Side-chain replacements in a minibinder against RsfS

The binder covers a surface of the bacterial ribosomal silencing factor RsfS made of a beta sheet, its neighbouring loops and a helical stretch rich in aromatic residues. Hydrophobic and acidic side chains lie side by side on the sheet.

Target sequence: MTSLELAQKAAAILDNKKADELKVLGIRELSVLADYFVLATGTSSTHVKALADELEFQLKETGTMPDHVEGYRSNSWILLDYGHVVIHVFTAEARRFYDLDRLWQDAENIELNFLSKAE

Starting binder, 91 residues: SMSKQDKRQFIEMAEAGLRKIKEGIPLEILLILLAKFAKKFAEKDNPDFYKVAEAFQAVSKLYKKYGGDNKEVLEAIKNVLLEAIKFAKSQ

A model of the two together, with the target as the first chain:
């Protein structure tokens, strides 16, 4: 699975579980840090945890394991590091405080293929 | 060597960390991202960034162990952030 395919699959899982403010950012041309960031907002810390749990569960079923996962103690910002794809699940308050959207404002917003794709 | 854009993004993230210390906002995830960033620089072309990555990993462990209320831990994080910014600017 390519980095783009992983980012799109993660976004689709998050959308199916009703995440808000879903974005995929193309980082590859801007930074060595990753190829893509996936950003999502949960409506509560409980929803943030559920989103992260579902991501790990479904990606594991495809044989995809994270390099690092952090943030499960508070569930205000959970980071799932899949190497070239880094997934961030926030509460709305944490999304505003940390403001990764602004820090990476020059990144390309990648079109979500599950919204426009028939098959 | 570090691209101009990579340098800017790294410095901006580290400076955001300094501001978040003053606001009492949890830093654990930001420190992990900075460590990953420094490690990628070290792997790409500048092995001196391995020491930067190790420093961020060390203070992240202290933060996890002692919490964000610990004044000595916060001072260590501040110093690592300042040194990382200084080093990145010199590259």
């Amino acid at each position: 699975m390519t980095s783009l395919e992983l980012a799109q699959k993660a976004a689709a899982i998050l959308d199916n579980k009703k995440a808000d403010e879903l974005k995929v950012l193309g980082i590859r041309e801007l930074s060595v840090l990753a190829d893509y960031f996936v950003l999502a907002t949960g409506t509560s810390s409980t929803h943030v945890k559920a989103l992260a749990d579902e991501l790990e569960f479904q990606l594991k079923e495809t044989g995809t394991m994270p390099d690092h996962v952090e943030g499960y103690r508070s569930n205000s910002w959970i980071l799932l590091d899949y190497g070239h794809v880094v997934i961030h699940v926030f509460t709305a308050e944490a999304r505003r405080f940390y403001d990764l959207d602004r820090l990476w404002q020059d990144a390309e917003n990648i079109e979500l293929n599950f919204l426009s794709k028939a098959e | 060597s570090m691209s101009k854009q990579d340098k800017r993004q790294f410095i901006e993230m580290a400076e955001a960390g300094l501001r978040k210390i003053k606001e009492g906002i949890p830093l654990e995830i930001l420190l992990i991202l900075l460590a990953k960033f420094a490690k990628k620089f070290a792997e790409k072309d500048n092995p001196d960034f391995y020491k930067v990555a190790e420093a961020f990993q060390a203070v992240s462990k202290l933060y996890k162990k002692y919490g964000g209320d610990n004044k000595e831990v916060l001072e260590a994080i501040k110093n690592v952030l300042l040194e990382a910014i200084k080093f990145a600017k010199s590259q």

Every structure and outcome here is a computed prediction, with nothing measured in a laboratory. Each round makes replacements in the best binder so far, called the template, which changes only when a variant beats it.

Round 1 tries I25A/I29L. Binder I25, in a loop, rests on target F97 and Y98, and I29, in helix 2, on target E70, W77 and L79. The predicted verdict is neutral for binding. Alanine loses target Y98, while leucine keeps its predecessor's partners and adds target G71, so small changes may offset each other.

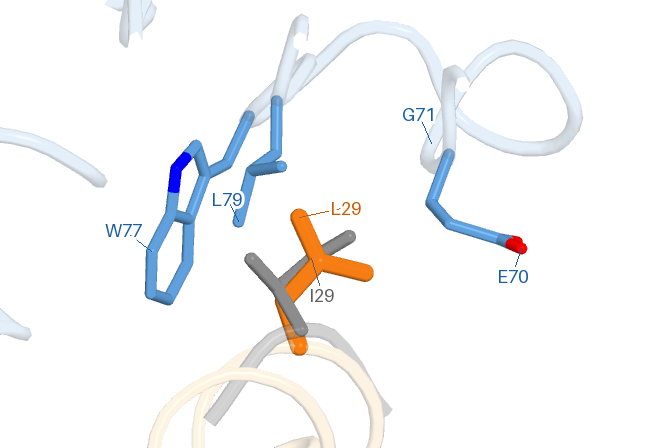
I29L, with the old side chain gray, the new one orange, and target E70, G71, W77 and L79 blue. In every panel, a dashed line is a polar contact in that particular model; the text goes by what most predictions agree on, which may be fewer bonds.

Round 2 tries E28F/F37H in helix 2. E28 forms a salt bridge with target R73, close to the like charge of target E70, and F37 lies against target V32, L33 and W104. The pair greatly reduces predicted binding. No reliable pose emerges; a polar ring in a hydrophobic patch is a plausible cause, but either replacement could be responsible.

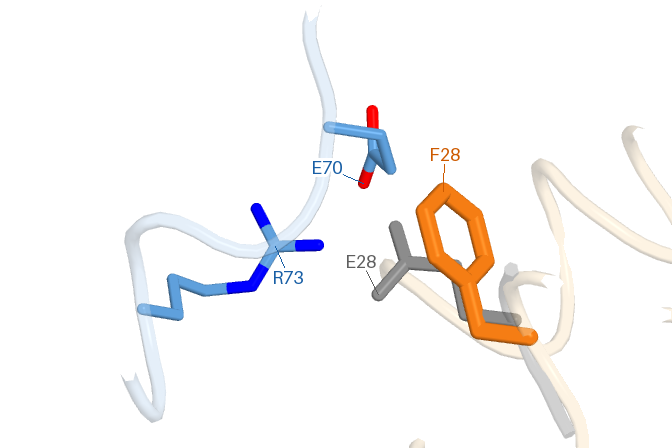
E28F laid onto the earlier design's pose, beside target E70 and R73.

Round 3 tries I29R/K36V. I29 sits on the target's sheet, while K36, further along helix 2, forms a salt bridge with target D81 and a hydrogen bond to the backbone of target G83. Interaction is expected to be strongly disfavoured. The binder cannot be placed with confidence, so a buried arginine and the loss of lysine's polar bonds are only candidate explanations.

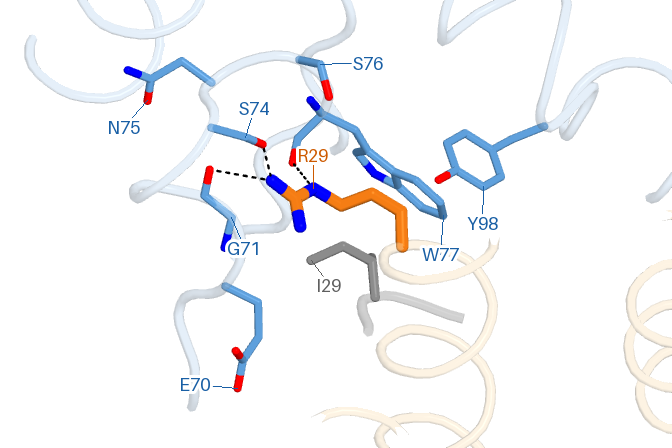
I29R among target E70, S74, W77 and Y98.

Round 4 makes F37V alone, removing the ring that meets target V32, L33 and W104. Per the model, this probably impairs recognition severely. The pose is again uncertain. Valine is still hydrophobic, which suggests that this patch needs the reach and broad face of phenylalanine as well.

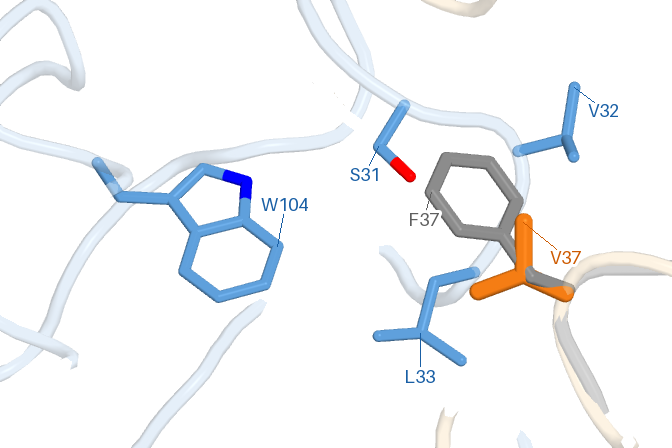
F37V with target S31, V32, L33 and W104.

Round 5 tries I32Y in helix 2, where isoleucine only grazes target H68. It is likely an improvement, and becomes the template. Tyrosine lies across target H68, L79 and D81 and hydrogen-bonds to that aspartate, although binder E28 loses its salt bridge. A longer side chain with a polar tip seems to suit this partly charged stretch of sheet.

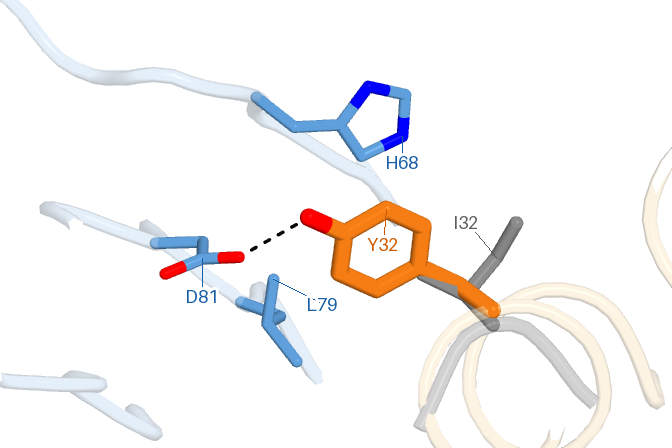
I32Y with target H68, L79 and D81.

Round 6 tries K36P, replacing the lysine that contacts target L33, D81 and G83. The computed verdict is strongly destabilizing for binding. The binder adopts a different pose, with proline against target L103 and W104. Proline removes the charge and also tends to disrupt helices, so both effects may contribute.

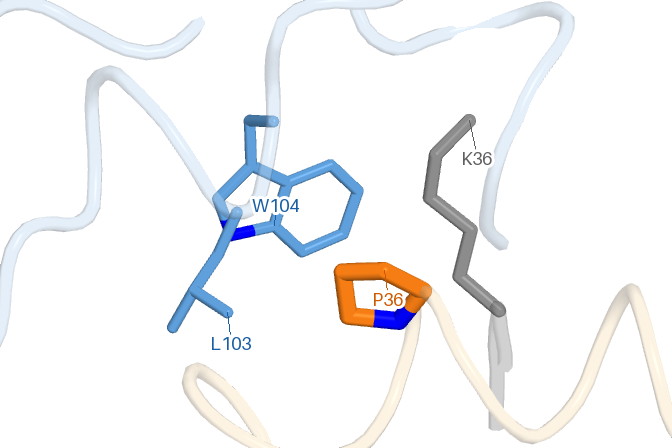
K36P with target L103 and W104, the old binder laid onto the new pose.

Round 7 tries I29S, where isoleucine now touches target E70, W77, I78 and L79. The replacement improves predicted binding and joins Y32 in the template. Serine hydrogen-bonds to the backbone of target E70 and W77 while staying against target W77 and L79. Its small size probably lets the hydroxyl approach backbone groups to which isoleucine and leucine side chains cannot bond.

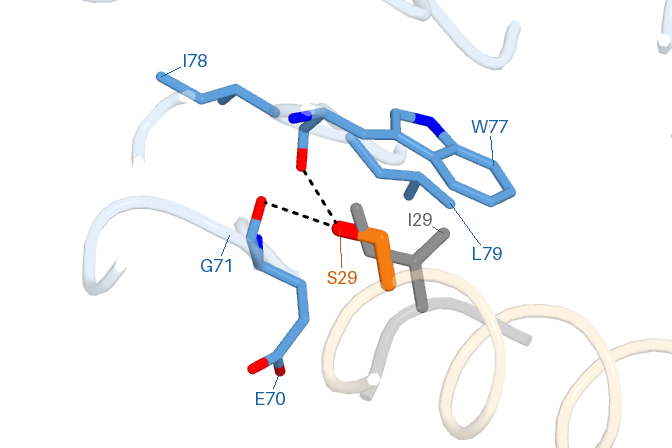
I29S with target E70, G71, W77, I78 and L79.

Round 8 tries K20A/D45Y. K20, in helix 1, leans on target F97 and Y98, while D45, in helix 2, has no lasting target contact. Interaction is predicted to be favoured, and both replacements enter the template. Alanine keeps both aromatic partners, tyrosine reaches target V32, and binder R19 now meets target F97. Added hydrophobic coverage may explain the gain, though neither replacement is tested alone.

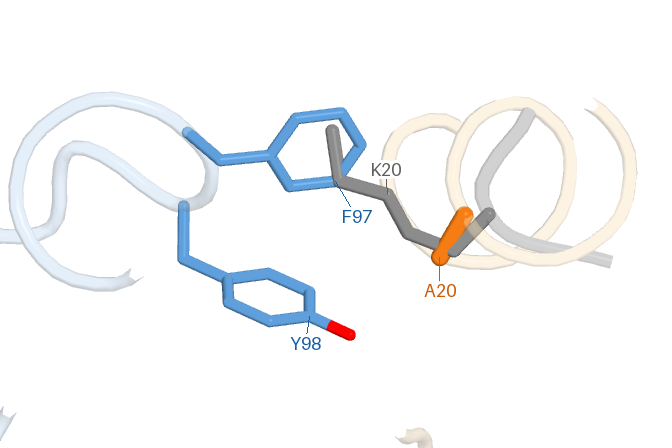
K20A with target F97 and Y98.

Round 9 tries L30Y in helix 2, where leucine nestles against target W77 and Y98. Per the model, it probably impairs recognition. Tyrosine keeps the same partners, but binder A16 loses target Y98, hinting that the larger ring crowds a space leucine already fills.

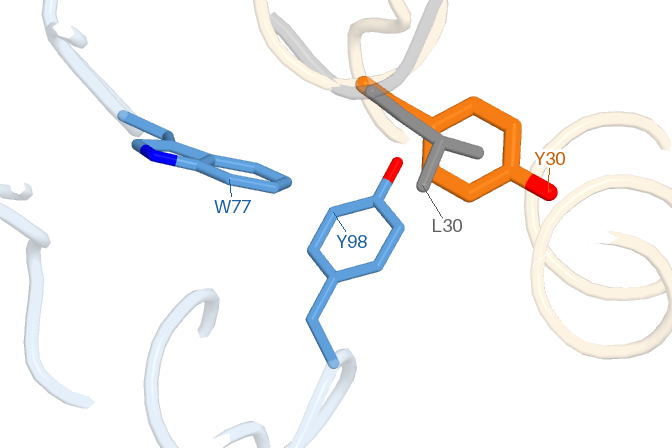
L30Y with target W77 and Y98.

Round 10 tries Q9A in helix 1, where glutamine hydrogen-bonds to target W104 and the backbone of target L103. It is likely a wash. Alanine still touches target W104, and binder Q5 takes over the backbone bond, which may compensate.

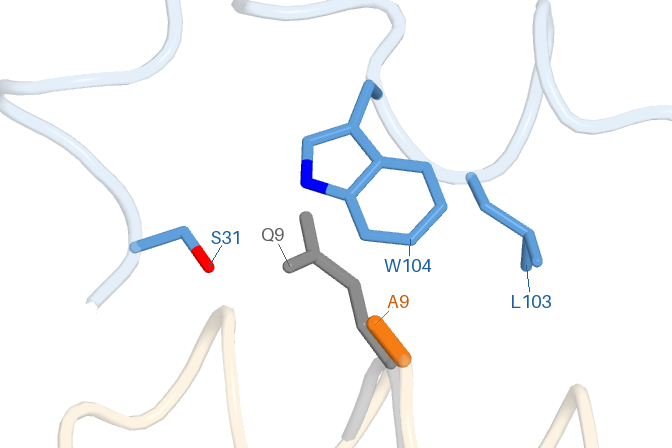
Q9A with target S31, L103 and W104.

Round 11 tries S29Y/K40M in helix 2. S29 bonds to the backbone of target E70 and W77, and K40 rests on target V32. The predicted verdict is strongly destabilizing for binding. Methionine keeps lysine's contact, whereas tyrosine gives up the backbone bonds and reaches target S76 and Y98. Bulk at position 29 is the likelier cause, though it is not isolated.

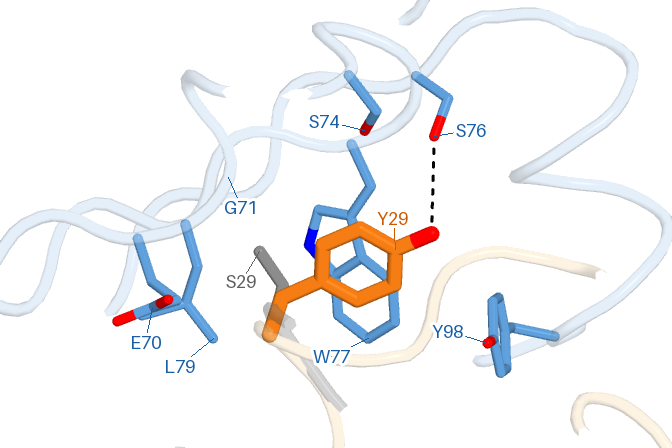
S29Y with target E70, S76, W77, L79 and Y98.

Round 12 tries D6K in helix 1, where aspartate hydrogen-bonds to target S31 and the backbone of target V32. The charge reversal does essentially nothing to modelled binding. Lysine loses those bonds but lies along target L30, S31 and V32, so this loop apparently accepts either charge.

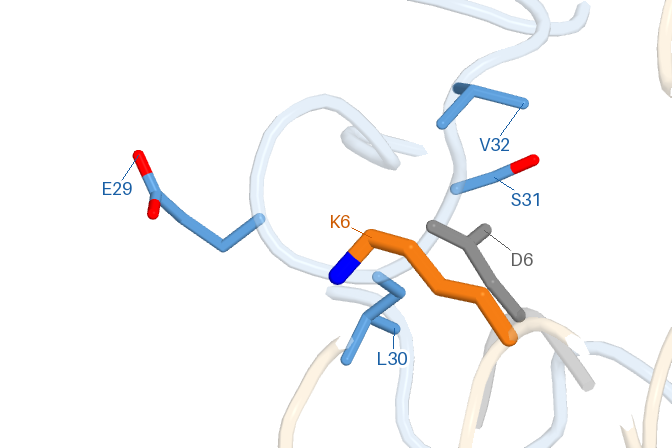
D6K with target E29, L30, S31 and V32.

Round 13 tries Q9A/P26D. Q9 bonds to target L103 and W104, while the loop residue P26 touches target S74 and bonds through its backbone to target Y98. Interaction is expected to be about unaffected. Aspartate adds a hydrogen bond to target S74 as binder E28 loses one, possibly an even trade. The bond to target Y98 survives, and binder Q5 again stands in for Q9 at target L103.

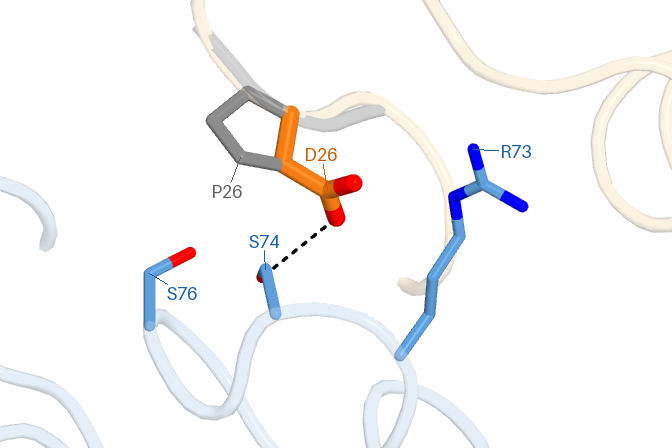
P26D with target R73, S74 and S76.

Round 14 tries Y32Q/F41V. Y32 spans target H68, E70, L79 and D81, and F41, in helix 2, touches target V32. Per the model, the pair probably leaves recognition intact. Glutamine keeps only target H68 and E70, and valine hardly reaches target V32. Tyrosine's hydrogen bond to target D81 therefore looks dispensable in this template.

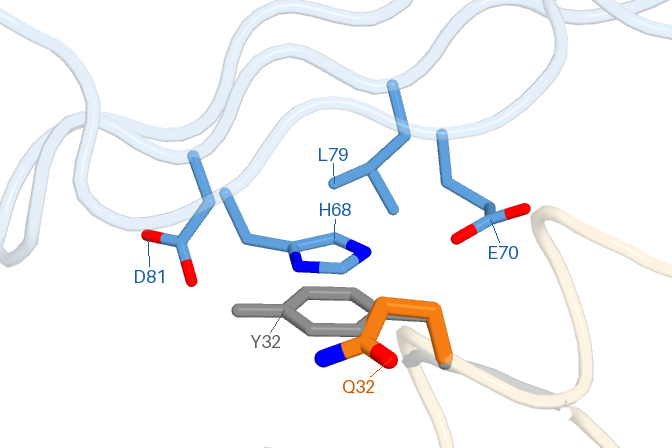
Y32Q with target H68, E70, L79 and D81.

Round 15 tries Q5R/Q9A in helix 1. Q5 only brushes target L30 and D106, while Q9 bonds to target L103 and W104. The pair is likely a wash. Arginine forms a salt bridge with target D106, bonds to the backbone of target L103 and touches target L30 and W104, perhaps just making up for what alanine gives away.

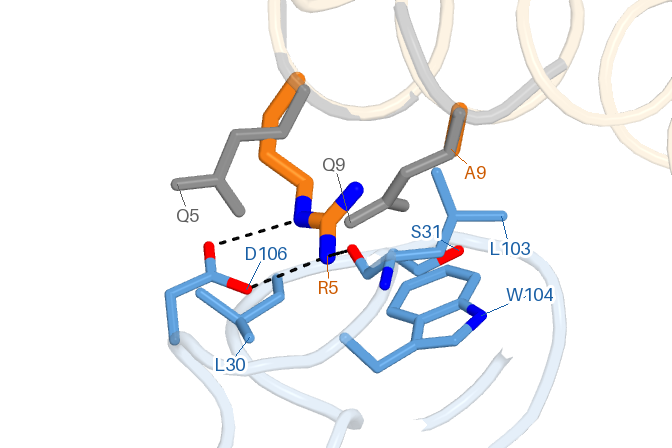
Q5R/Q9A with target L30, S31, L103, W104 and D106.

Round 16 tries I25F, at the loop position resting on target F97 and Y98. The computed verdict is neutral for binding. Phenylalanine keeps both and adds target E93, while binder A16 loses target Y98. With alanine also tolerated in round 1, size seems to matter little here.

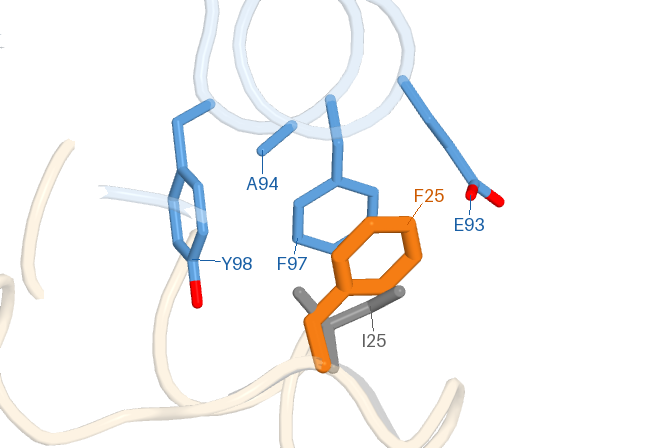
I25F with target E93, A94, F97 and Y98.

Round 17 tries K64H in helix 3, where lysine forms a salt bridge with target E70 and bonds through its backbone to target R73. This does essentially nothing to predicted binding. Histidine keeps the backbone bond and hydrogen-bonds to target E70, so a polar partner may be enough.

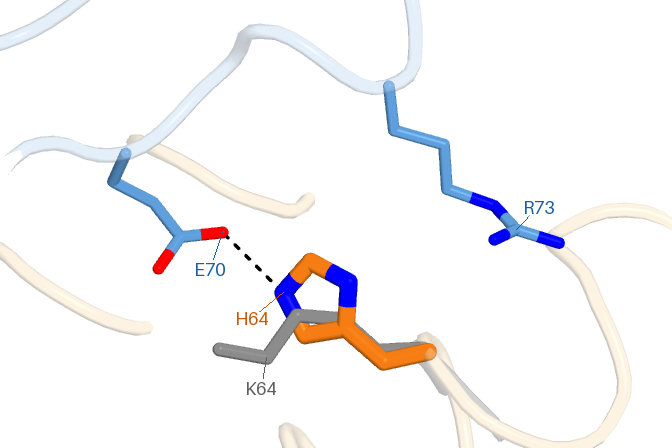
K64H with target E70 and R73.

Round 18 tries S3Y near the binder's N terminus, where serine just skims target L30. Interaction is predicted to be largely unaffected. Tyrosine finds no stable partner, as might be expected at a flexible chain end. Binder M2 settles on target E29, L30 and S31, while a few contacts elsewhere lapse.

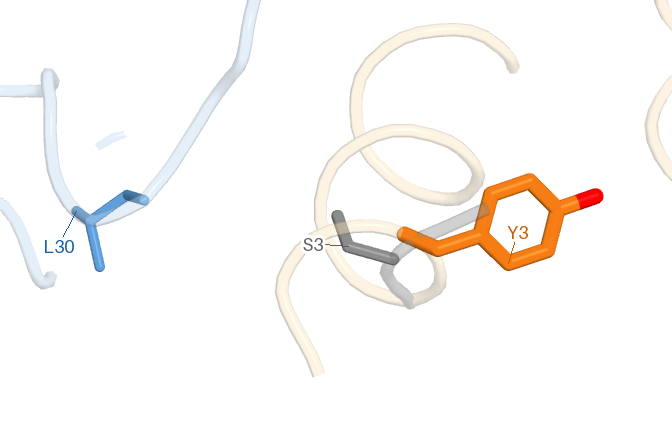
S3Y with target L30.

Round 19 tries R19E/Y32R. R19, in helix 1, touches target F97, and Y32 covers target H68, E70, L79 and D81. Per the model, recognition probably stays intact. Glutamate keeps target F97, and arginine retains all of tyrosine's partners except target D81. At both positions, reach may count for more than charge.

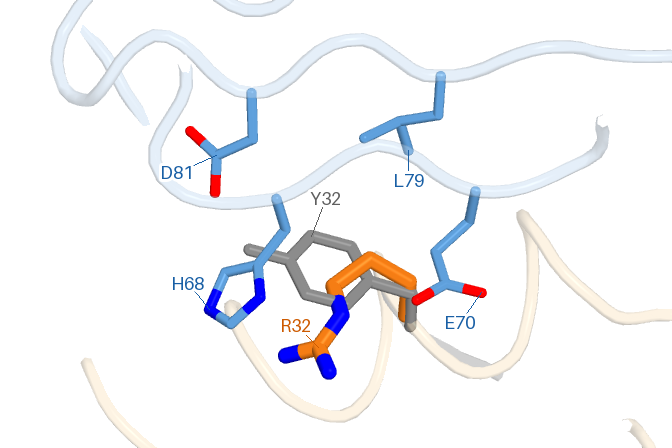
Y32R with target H68, E70, L79 and D81.

The best design of the series is the template from round 8, carrying K20A/I29S/I32Y/D45Y. Its interface is modelled with confidence, and its predicted binding is far better than that of the start.

Final sequence: SMSKQDKRQFIEMAEAGLRAIKEGIPLESLLYLLAKFAKKFAEKYNPDFYKVAEAFQAVSKLYKKYGGDNKEVLEAIKNVLLEAIKFAKSQ

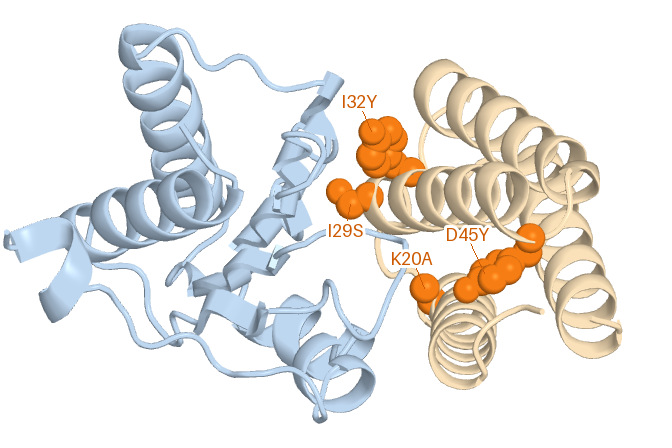
The final complex, with the target pale blue, the binder pale orange and the side chains that differ from the start as orange spheres.

Against RsfS, the predictions favour a binder whose second helix carries the interface. Position 29 does best with a small serine that bonds to the target backbone, and position 30 prefers leucine to tyrosine against target W77 and Y98. Position 32 suits a long side chain with a polar end: tyrosine beats isoleucine, and glutamine and arginine hold up in paired replacements. Position 37 favours phenylalanine against target V32, L33 and W104, and position 36 a lysine beside target D81. Alanine at 20 and tyrosine at 45 help when introduced together.

The predictions argue against shrinking F37 or putting proline at 36 and, less certainly because they come with other replacements, against arginine or tyrosine at 29, valine at 36, histidine at 37 and phenylalanine at 28. Binder positions 3, 5, 6, 9, 19, 25, 26, 41 and 64 tolerate the replacements tried, but new contacts there bring no clear predicted gain.